# Swapping side chains on a minibinder for an RCK domain

The surface this binder covers is built mostly from helices, with a few stretches of loop alongside. It mixes leucines and other nonpolar side chains with threonines and charged residues, and it belongs to an RCK N-terminal domain-containing protein from Bacillaceae.

The target sequence: MRFEGMNHIIIIGWSEKAKAAVQEIIKIDQTIDIVVINNAERAPVIEEQERLIYIGGNATDEEILLHANLPKSKGILIFAEERIQANYSIKDSLLVDGKTLLVATVITLMKEKMNLPVPVIAEITSHQHIQLFKDVKVNEFILTKGIISSKIVKSLFPA

The starting minibinder, 72 residues long: MRRGNLEVELYDYIADPDDPDDEDNLYAVFEVINYKKGYVYREYFKKKYLNDEGYRRLYRAMEIFFEMYELQ

Predicted complex (target, then binder):
């Protein structure tokens, strides 16, 4: 499925924080479309919002990002996958942030090649991973241990 | 390029099967080998988004992701 609109927000990963972020976006701008990219086997029901569009696929696939019309978007939020966070071990934090890093790297490379000013904000779940993101020039991230989704969303809306 | 038990290597360039005649629309094929766990798999990214620095950053991101995956 291809999204044909513009000035929308792309959300990658469907978690409780992502659901809360949708509500915050709507409070700020009731007219904005929201495109969710999530794993192909999960096509969540869009019962609450007419302007919430789902695209199933792997966010490291540039064609999926183009189907979400990344070049015409207002911004991109990458949330840590909720299923991985359900495990309470240190391995879960490492696994989650590694996937986020790969997705963010692909998006950043696309943005640079296409000279797009679209901001990308990545959720990092562990402070120890900040340097790994910097190593690959992913410099726009929020450490979310204890942070609510409104802070992440507000990064896309200046003052 | 090998780091510990992982090797990530640009293996080939292949045509997009949906547009096989467009040389600007090639996939760069990266081969990922985990020598400790004994598996090999391939990842595909569009060549047109990769310059020399982009290849280095993508190699590093894949190494990090697959090292973390190995800890599973």
């Amino acid at each position: 499925m291809r999204f044909e609109g513009m000035n929308h927000i792309i959300i990658i990963g469907w978690s409780e924080k992502a659901k809360a972020a949708v509500q915050e976006i709507i409070k700020i701008d009731q007219t904005i479309d929201i495109v969710v990219i999530n794993n192909a086997e999960r096509a969540p029901v869009i019962e609450e919002q007419e302007r919430l569009i789902y695209i199933g696929g792997n966010a490291t696939d540039e064609e999926i990002l183009l189907h979400a019309n990344l070049p015409k978007s207002k911004g991109i939020l990458i949330f840590a996958e909720e299923r991985i966070q359900a495990n309470y071990s240190i391995k879960d934090s490492l696994l989650v942030d590694g996937k986020t890093l790969l997705v963010a790297t692909v998006i950043t490379l696309m943005k640079e090649k296409m000279n797009l000013p679209v901001p990308v904000i990545a959720e990092i779940t562990s402070h120890q991973h900040i340097q790994l993101f910097k190593d690959v020039k992913v410099n726009e991230f929020i450490l979310t241990k204890g942070i609510i989704s409104s802070k992440i969303v507000k990064s896309l809306f200046p003052a | 390029m090998r780091r510990g038990n992982l090797e990530v290597e640009l293996y080939d360039y292949i045509a997009d099967p949906d547009d096989p005649d467009d040389e600007d629309n090639l996939y760069a094929v990266f081969e990922v080998i985990n020598y400790k766990k004994g598996y090999v798999y391939r990842e595909y990214f569009k060549k047109k988004y990769l310059n020399d620095e982009g290849y280095r950053r993508l190699y590093r991101a894949m190494e990090i992701f697959f090292e973390m995956y190995e800890l599973q």

Every structure and outcome here is a computer prediction, and none comes from an assay. In each trial, a script makes one swap in the running best, and the variant is compared with that design. At first the running best is the starting binder, whose position on the target is too uncertain to read contacts from.

## Trial 1: R57Y

R57 sits in the binder's helix and has no known partner on the target. R57Y, which trades a flexible positive side chain for an aromatic ring, weakens predicted binding. The variant cannot be placed reliably either, so contacts offer no explanation.

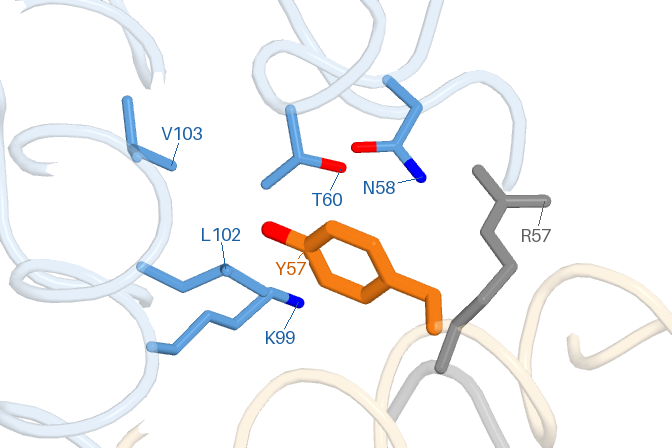
R57Y, with the old binder laid onto the new pose, shows the old side chain in gray, the new one in orange and target residues N58, T60, K99, L102 and V103 in blue. The close-ups each come from a single predicted structure, whose polar contacts are dashed; the text goes by what most predictions agree on, which may be fewer bonds.

## Trial 2: L50A

L50 lies in the binder loop between the fourth strand and the helix, with no established contacts. With L50A in place, the binder is predicted to underperform the running best. Alanine removes most of the nonpolar side chain, but what that surface was doing is unclear.

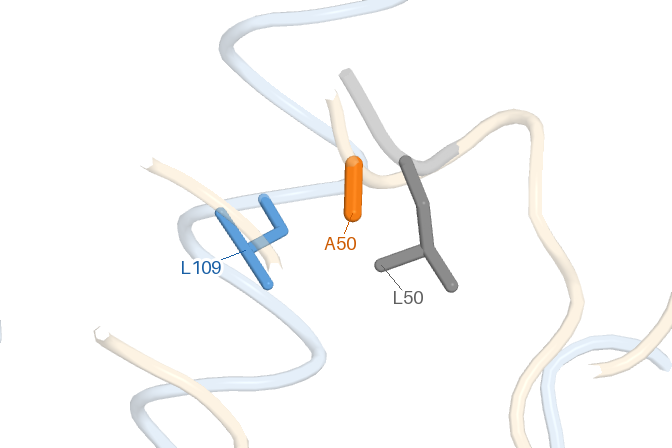
L50A is shown with target residue L109.

## Trial 3: F45A

F45 is an aromatic residue on the binder's fourth strand, and its partners are so far unknown. Cut it back with F45A, and modelled binding deteriorates. The ring could matter to the fold or to the interface, and an unsettled pose cannot tell us which.

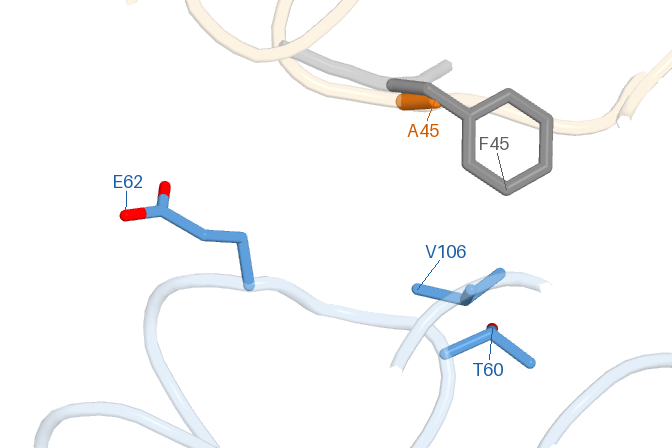
F45A is shown with target residues T60, E62 and V106.

## Trial 4: L50M

L50M gives the binder's loop leucine, still without a known partner, a longer and unbranched replacement. The computed verdict is a loss. The pose stays uncertain, though the result suggests that being nonpolar is not enough to stand in for leucine here.

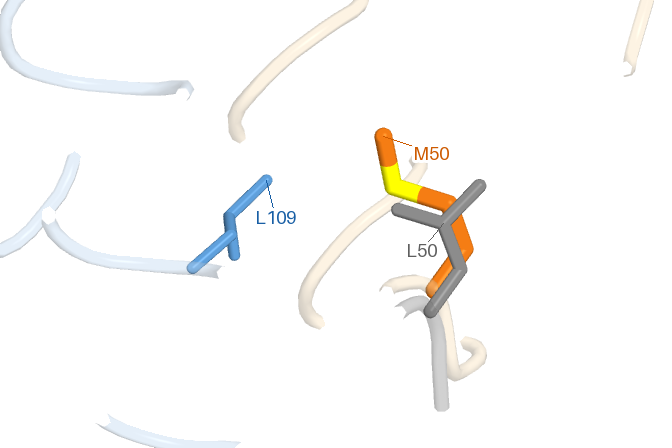
L50M is shown with target residue L109.

## Trial 5: R56A

R56A removes a positive charge from the binder's helix, at a position with no contacts we can trust. The variant is predicted to bind about as well as the running best. It remains poorly placed, and this arginine seems to matter little at this stage. The swap is not kept.

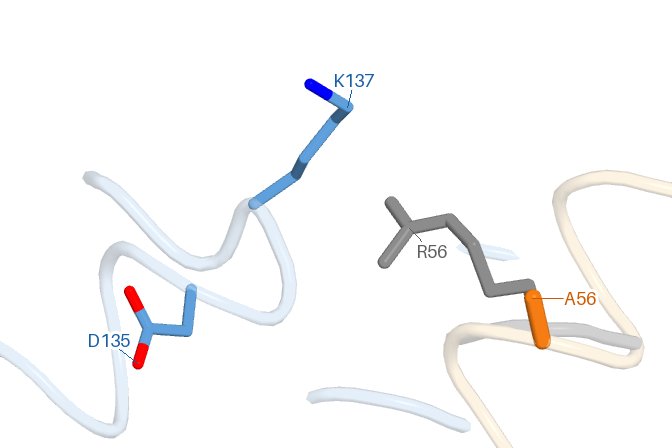
R56A is shown with target residues D135 and K137.

## Trial 6: R57N

R57N puts a short, neutral amide in place of the binder's R57, whose partners remain undefined. The swap weakens predicted binding, and no dependable pose emerges. Like tyrosine, asparagine lacks arginine's positive charge, which may be the common thread.

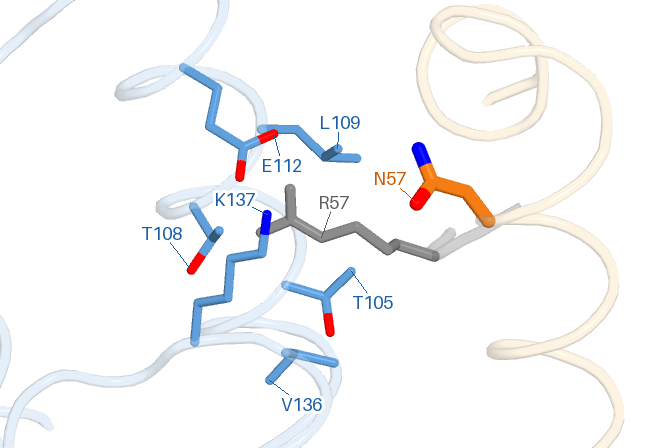
R57N is shown with target residues T105, T108, L109, E112, V136 and K137.

## Trial 7: R57H

R57H tries a small, mostly uncharged ring at the same helix position, again with no contacts to start from. With histidine in place, the binder is expected to underperform the running best. Its placement is still doubtful, but the replacements tried all point to a preference for arginine's reach or charge.

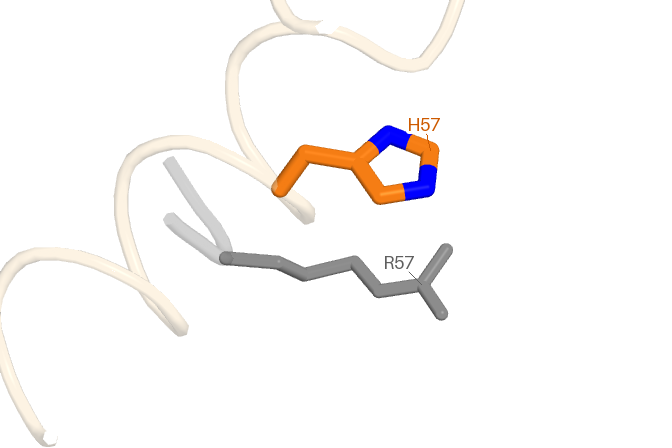
R57H is shown with the old binder laid onto the new pose and no target residue close enough to draw.

## Trial 8: L58K

L58K puts a charge in place of a leucine in the binder's helix that has no identified target partner. Modelled binding deteriorates against the running best. There are no trustworthy new contacts, though lysine would be costly if this leucine helps hold the binder's own core together.

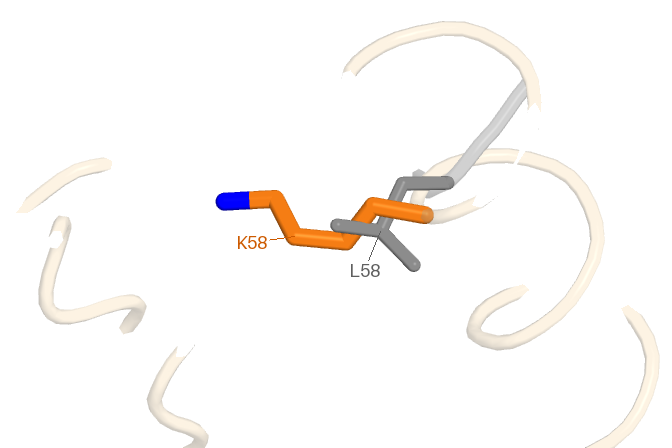
L58K is shown with the old binder laid onto the new pose and no target residue close enough to draw.

## Trial 9: A61K

A61 is a small residue midway along the binder's helix, with no contacts assigned. A61K adds both length and positive charge, and the predicted verdict is a loss. Without a settled complex, we cannot tell whether size or charge is responsible.

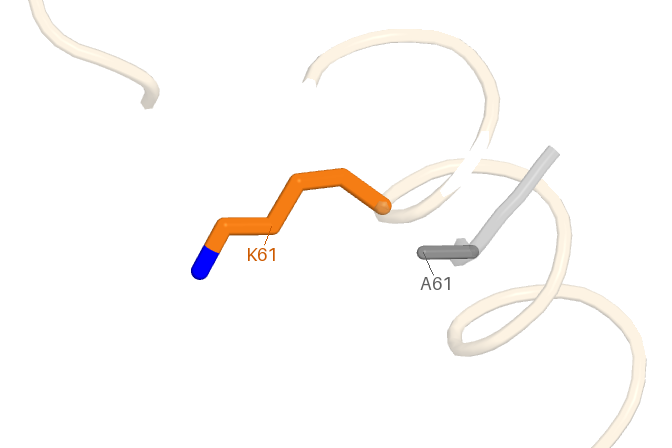
A61K is shown with the old binder laid onto the new pose and no target residue close enough to draw.

## Trial 10: Y44I

Y44 sits on the binder's fourth strand, and what it touches is unknown. The Y44I variant is predicted to be a weaker binder than the running best. Isoleucine generally suits strands, but that evidently does not help here, and the uncertain pose leaves the cause open.

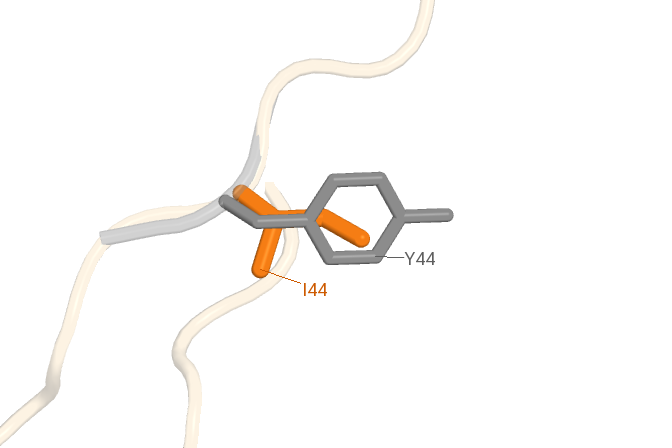
Y44I is shown with no target residue close enough to draw.

## Trial 11: F45R

F45R replaces the binder's strand phenylalanine, still without defined contacts, with a large charged residue. The swap weakens predicted binding and leaves the placement unresolved. Since alanine also does worse here, the position may need a bulky nonpolar group.

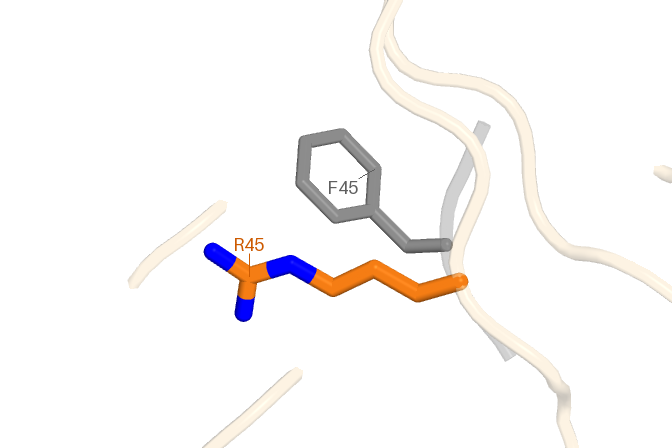
F45R is shown with the old binder laid onto the new pose and no target residue close enough to draw.

## Trial 12: Y69I

Y69 lies near the end of the binder's helix, with no reliable contacts. With Y69I in place, the binder is predicted to outperform the running best.

The complex now has a credible pose, in which I69 rests against the target's L95. A compact, nonpolar side chain plausibly fits beside that leucine better than a long phenol does. Y69I is carried forward.

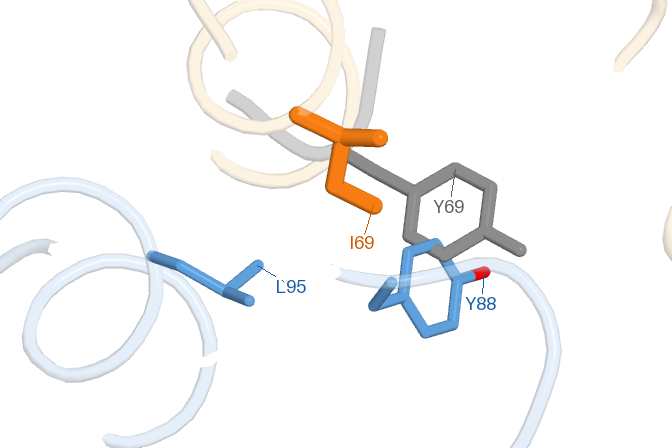
Y69I is shown with target residues Y88 and L95.

## Trial 13: L50K

In the running best, the binder's L50 just grazes the target's L109. With L50K, modelled binding deteriorates, and the pose becomes uncertain again.

So light a contact hardly explains the result. Alanine and methionine also did worse here in the starting design, so leucine may be helping to shape the binder's own loop.

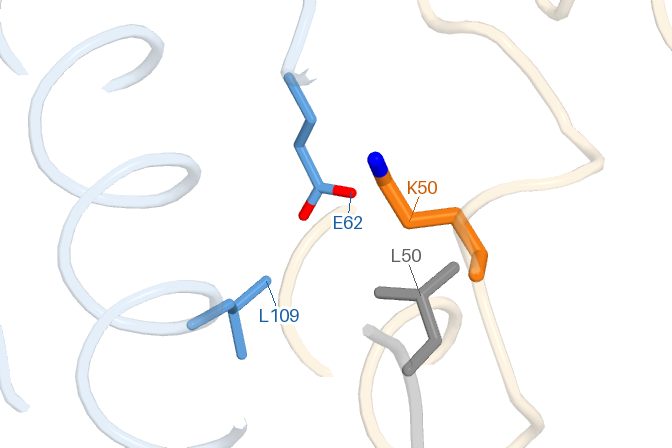
L50K is shown with target residues E62 and L109.

## Trial 14: I64V

The binder's I64, in the helix, nestles against the target's L101 and L132. I64V shortens it by one carbon, and the computed verdict is a gain.

V64 keeps both leucine partners. Elsewhere on the helix, R57 now reaches the target's V136, and A61 meets the target's L101. The smaller side chain may let the helix settle more closely onto the surface. I64V joins Y69I in the running best.

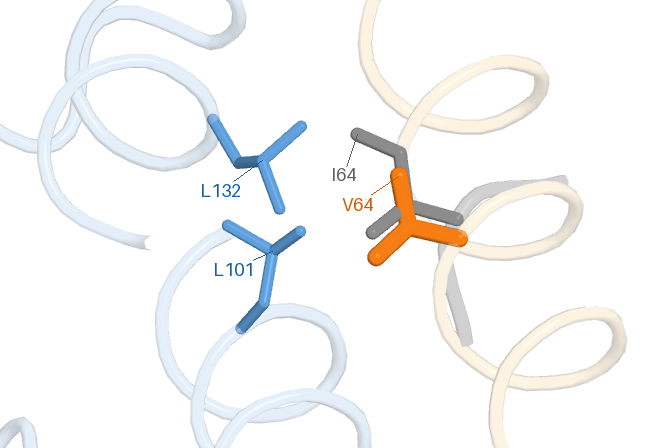
I64V is shown with target residues L101 and L132.

## Trial 15: A61D

The binder's A61 now lies against the target's L101, L102 and T105. The A61D variant is predicted to be a far stronger binder than the running best.

D61 keeps those neighbors and adds a hydrogen bond to the target's T105. The pose also shifts: the binder's F30 meets the target's L102, and its K37 forms a salt bridge with the target's D92. The binder's D16 no longer sits close to the like-charged target residue E63, while its K46 gives up contact with the target's E62, including a backbone hydrogen bond.

An acid beside leucines looks unpromising, but aspartate is short and can accept a hydrogen bond from the threonine hydroxyl. Lysine, tried here in the starting design, is neither short nor an acceptor. The gain may come from the new bond, the wider rearrangement or both. A61D is carried forward.

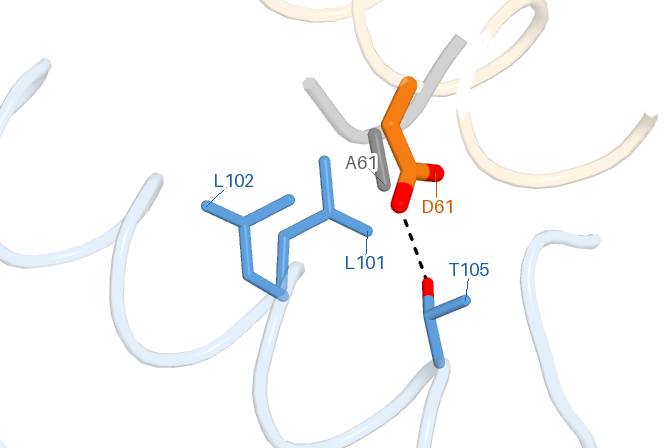
A61D is shown with target residues L101, L102 and T105.

## Trial 16: M68L

M68, late in the binder's helix, fits among the target's L94, H129, L132 and F133. M68L weakens predicted binding by a large margin.

Of those partners, L68 keeps only L94. The pose shifts, parting the binder's F65 from the target's L94 and L101, and the binder's E53 from the target's L109. Methionine's long, flexible chain probably reaches into a recess that branched leucine cannot enter without displacing the helix.

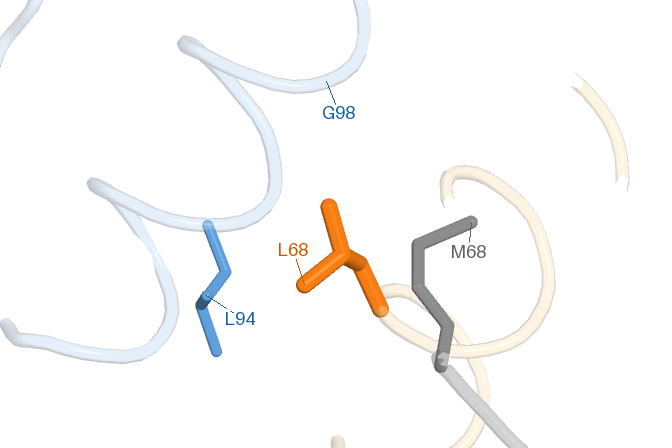
M68L is shown with the old binder laid onto the new pose, alongside target residues L94 and G98.

## Trial 17: F45A

In the current running best, the binder's F45 covers the target's T60, L102 and V106. With F45A in place, the binder is predicted to fall far short of that design.

The variant can no longer be placed with confidence. A methyl group cannot cover the same nonpolar patch, so the ring probably anchors the strand, in keeping with the earlier results for alanine and arginine.

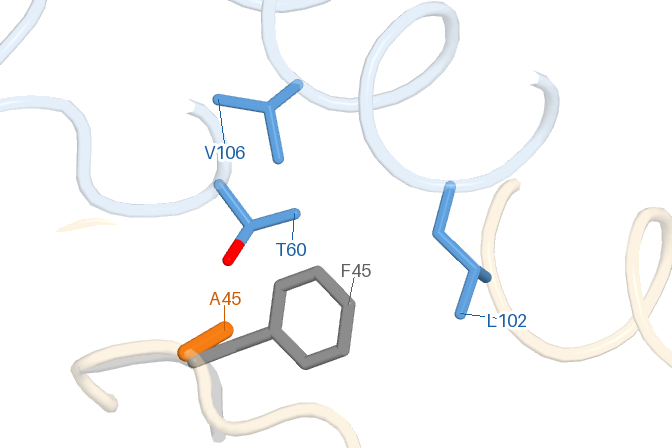
F45A is shown with the variant laid onto the earlier design's pose, alongside target residues T60, L102 and V106.

## Trial 18: Y39A

Y39, on the binder's fourth strand, lies against the target's D92 and L95 and makes a hydrogen bond to D92. With Y39A, modelled binding deteriorates sharply.

The complex loses its well-defined pose. Tyrosine seems suited to this mixed spot, offering a ring to the leucine and a hydroxyl to the aspartate. Alanine removes both, so their separate contributions are unknown.

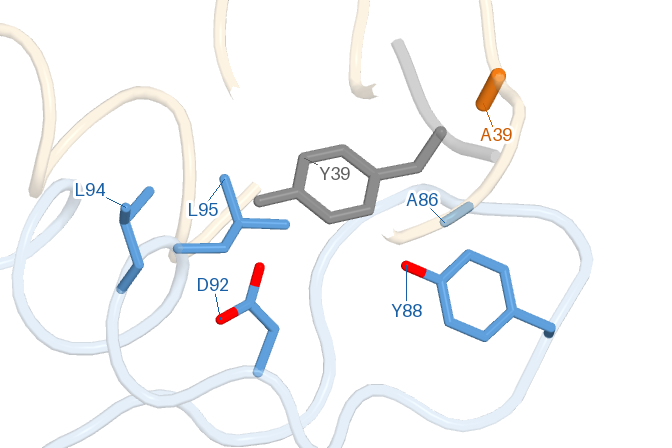
Y39A is shown with the variant laid onto the earlier design's pose, alongside target residues A86, Y88, D92, L94 and L95.

## What this target wants

The best design overall is the one from trial 15, carrying A61D+I64V+Y69I. It is predicted to bind far better than the starting design, and its modelled interface is well defined.

The final sequence: MRRGNLEVELYDYIADPDDPDDEDNLYAVFEVINYKKGYVYREYFKKKYLNDEGYRRLYRDMEVFFEMIELQ

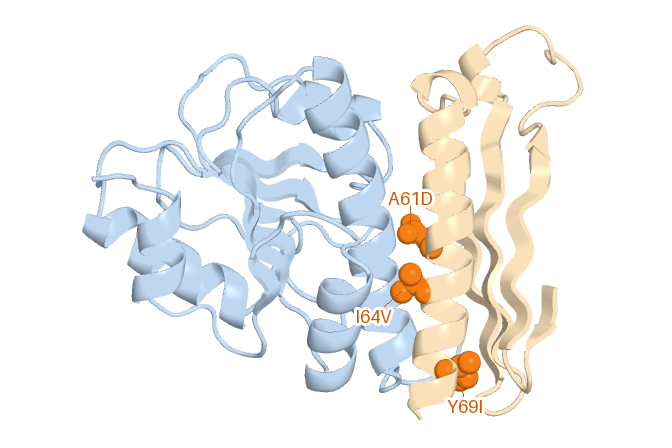
The whole final complex is shown with the target in pale blue, the binder in pale orange and the side chains that differ from the start as orange spheres.

The predictions favor a helix and a strand that together cover the target's leucine-rich face. On the binder's helix, they favor a long, flexible methionine at 68 and compact nonpolar residues at 64 and 69. V64 meets the target's L101 and L132, while I69 lies against the target's L94 in the final pose. The binder's F65, never swapped, spans the target's L94, G98, L101 and L102. At binder position 61, the preference is for aspartate, which can hydrogen bond to the target's T105.

On the strand, the predictions favor aromatics: F45 over the target's T60, L102 and V106, and Y39 where the target's D92 adjoins L95.

Around this center, the model pairs opposite charges. The binder's K37, E43, K46 and R57 form salt bridges with the target's D92, K99, D61 and E112, respectively. Of these binder residues, only R57 was swapped, and only before the pose settled. The binder's E53 remains close to the like-charged target residue E112, a possible repulsion that is untested.

The predictions argue most strongly against trimming the binder's F45 or Y39 to alanine, or putting leucine at 68. With less structural evidence, they also disfavor the replacements tried for Y44, L50 and R57, arginine at 45, and lysine at 58 or 61.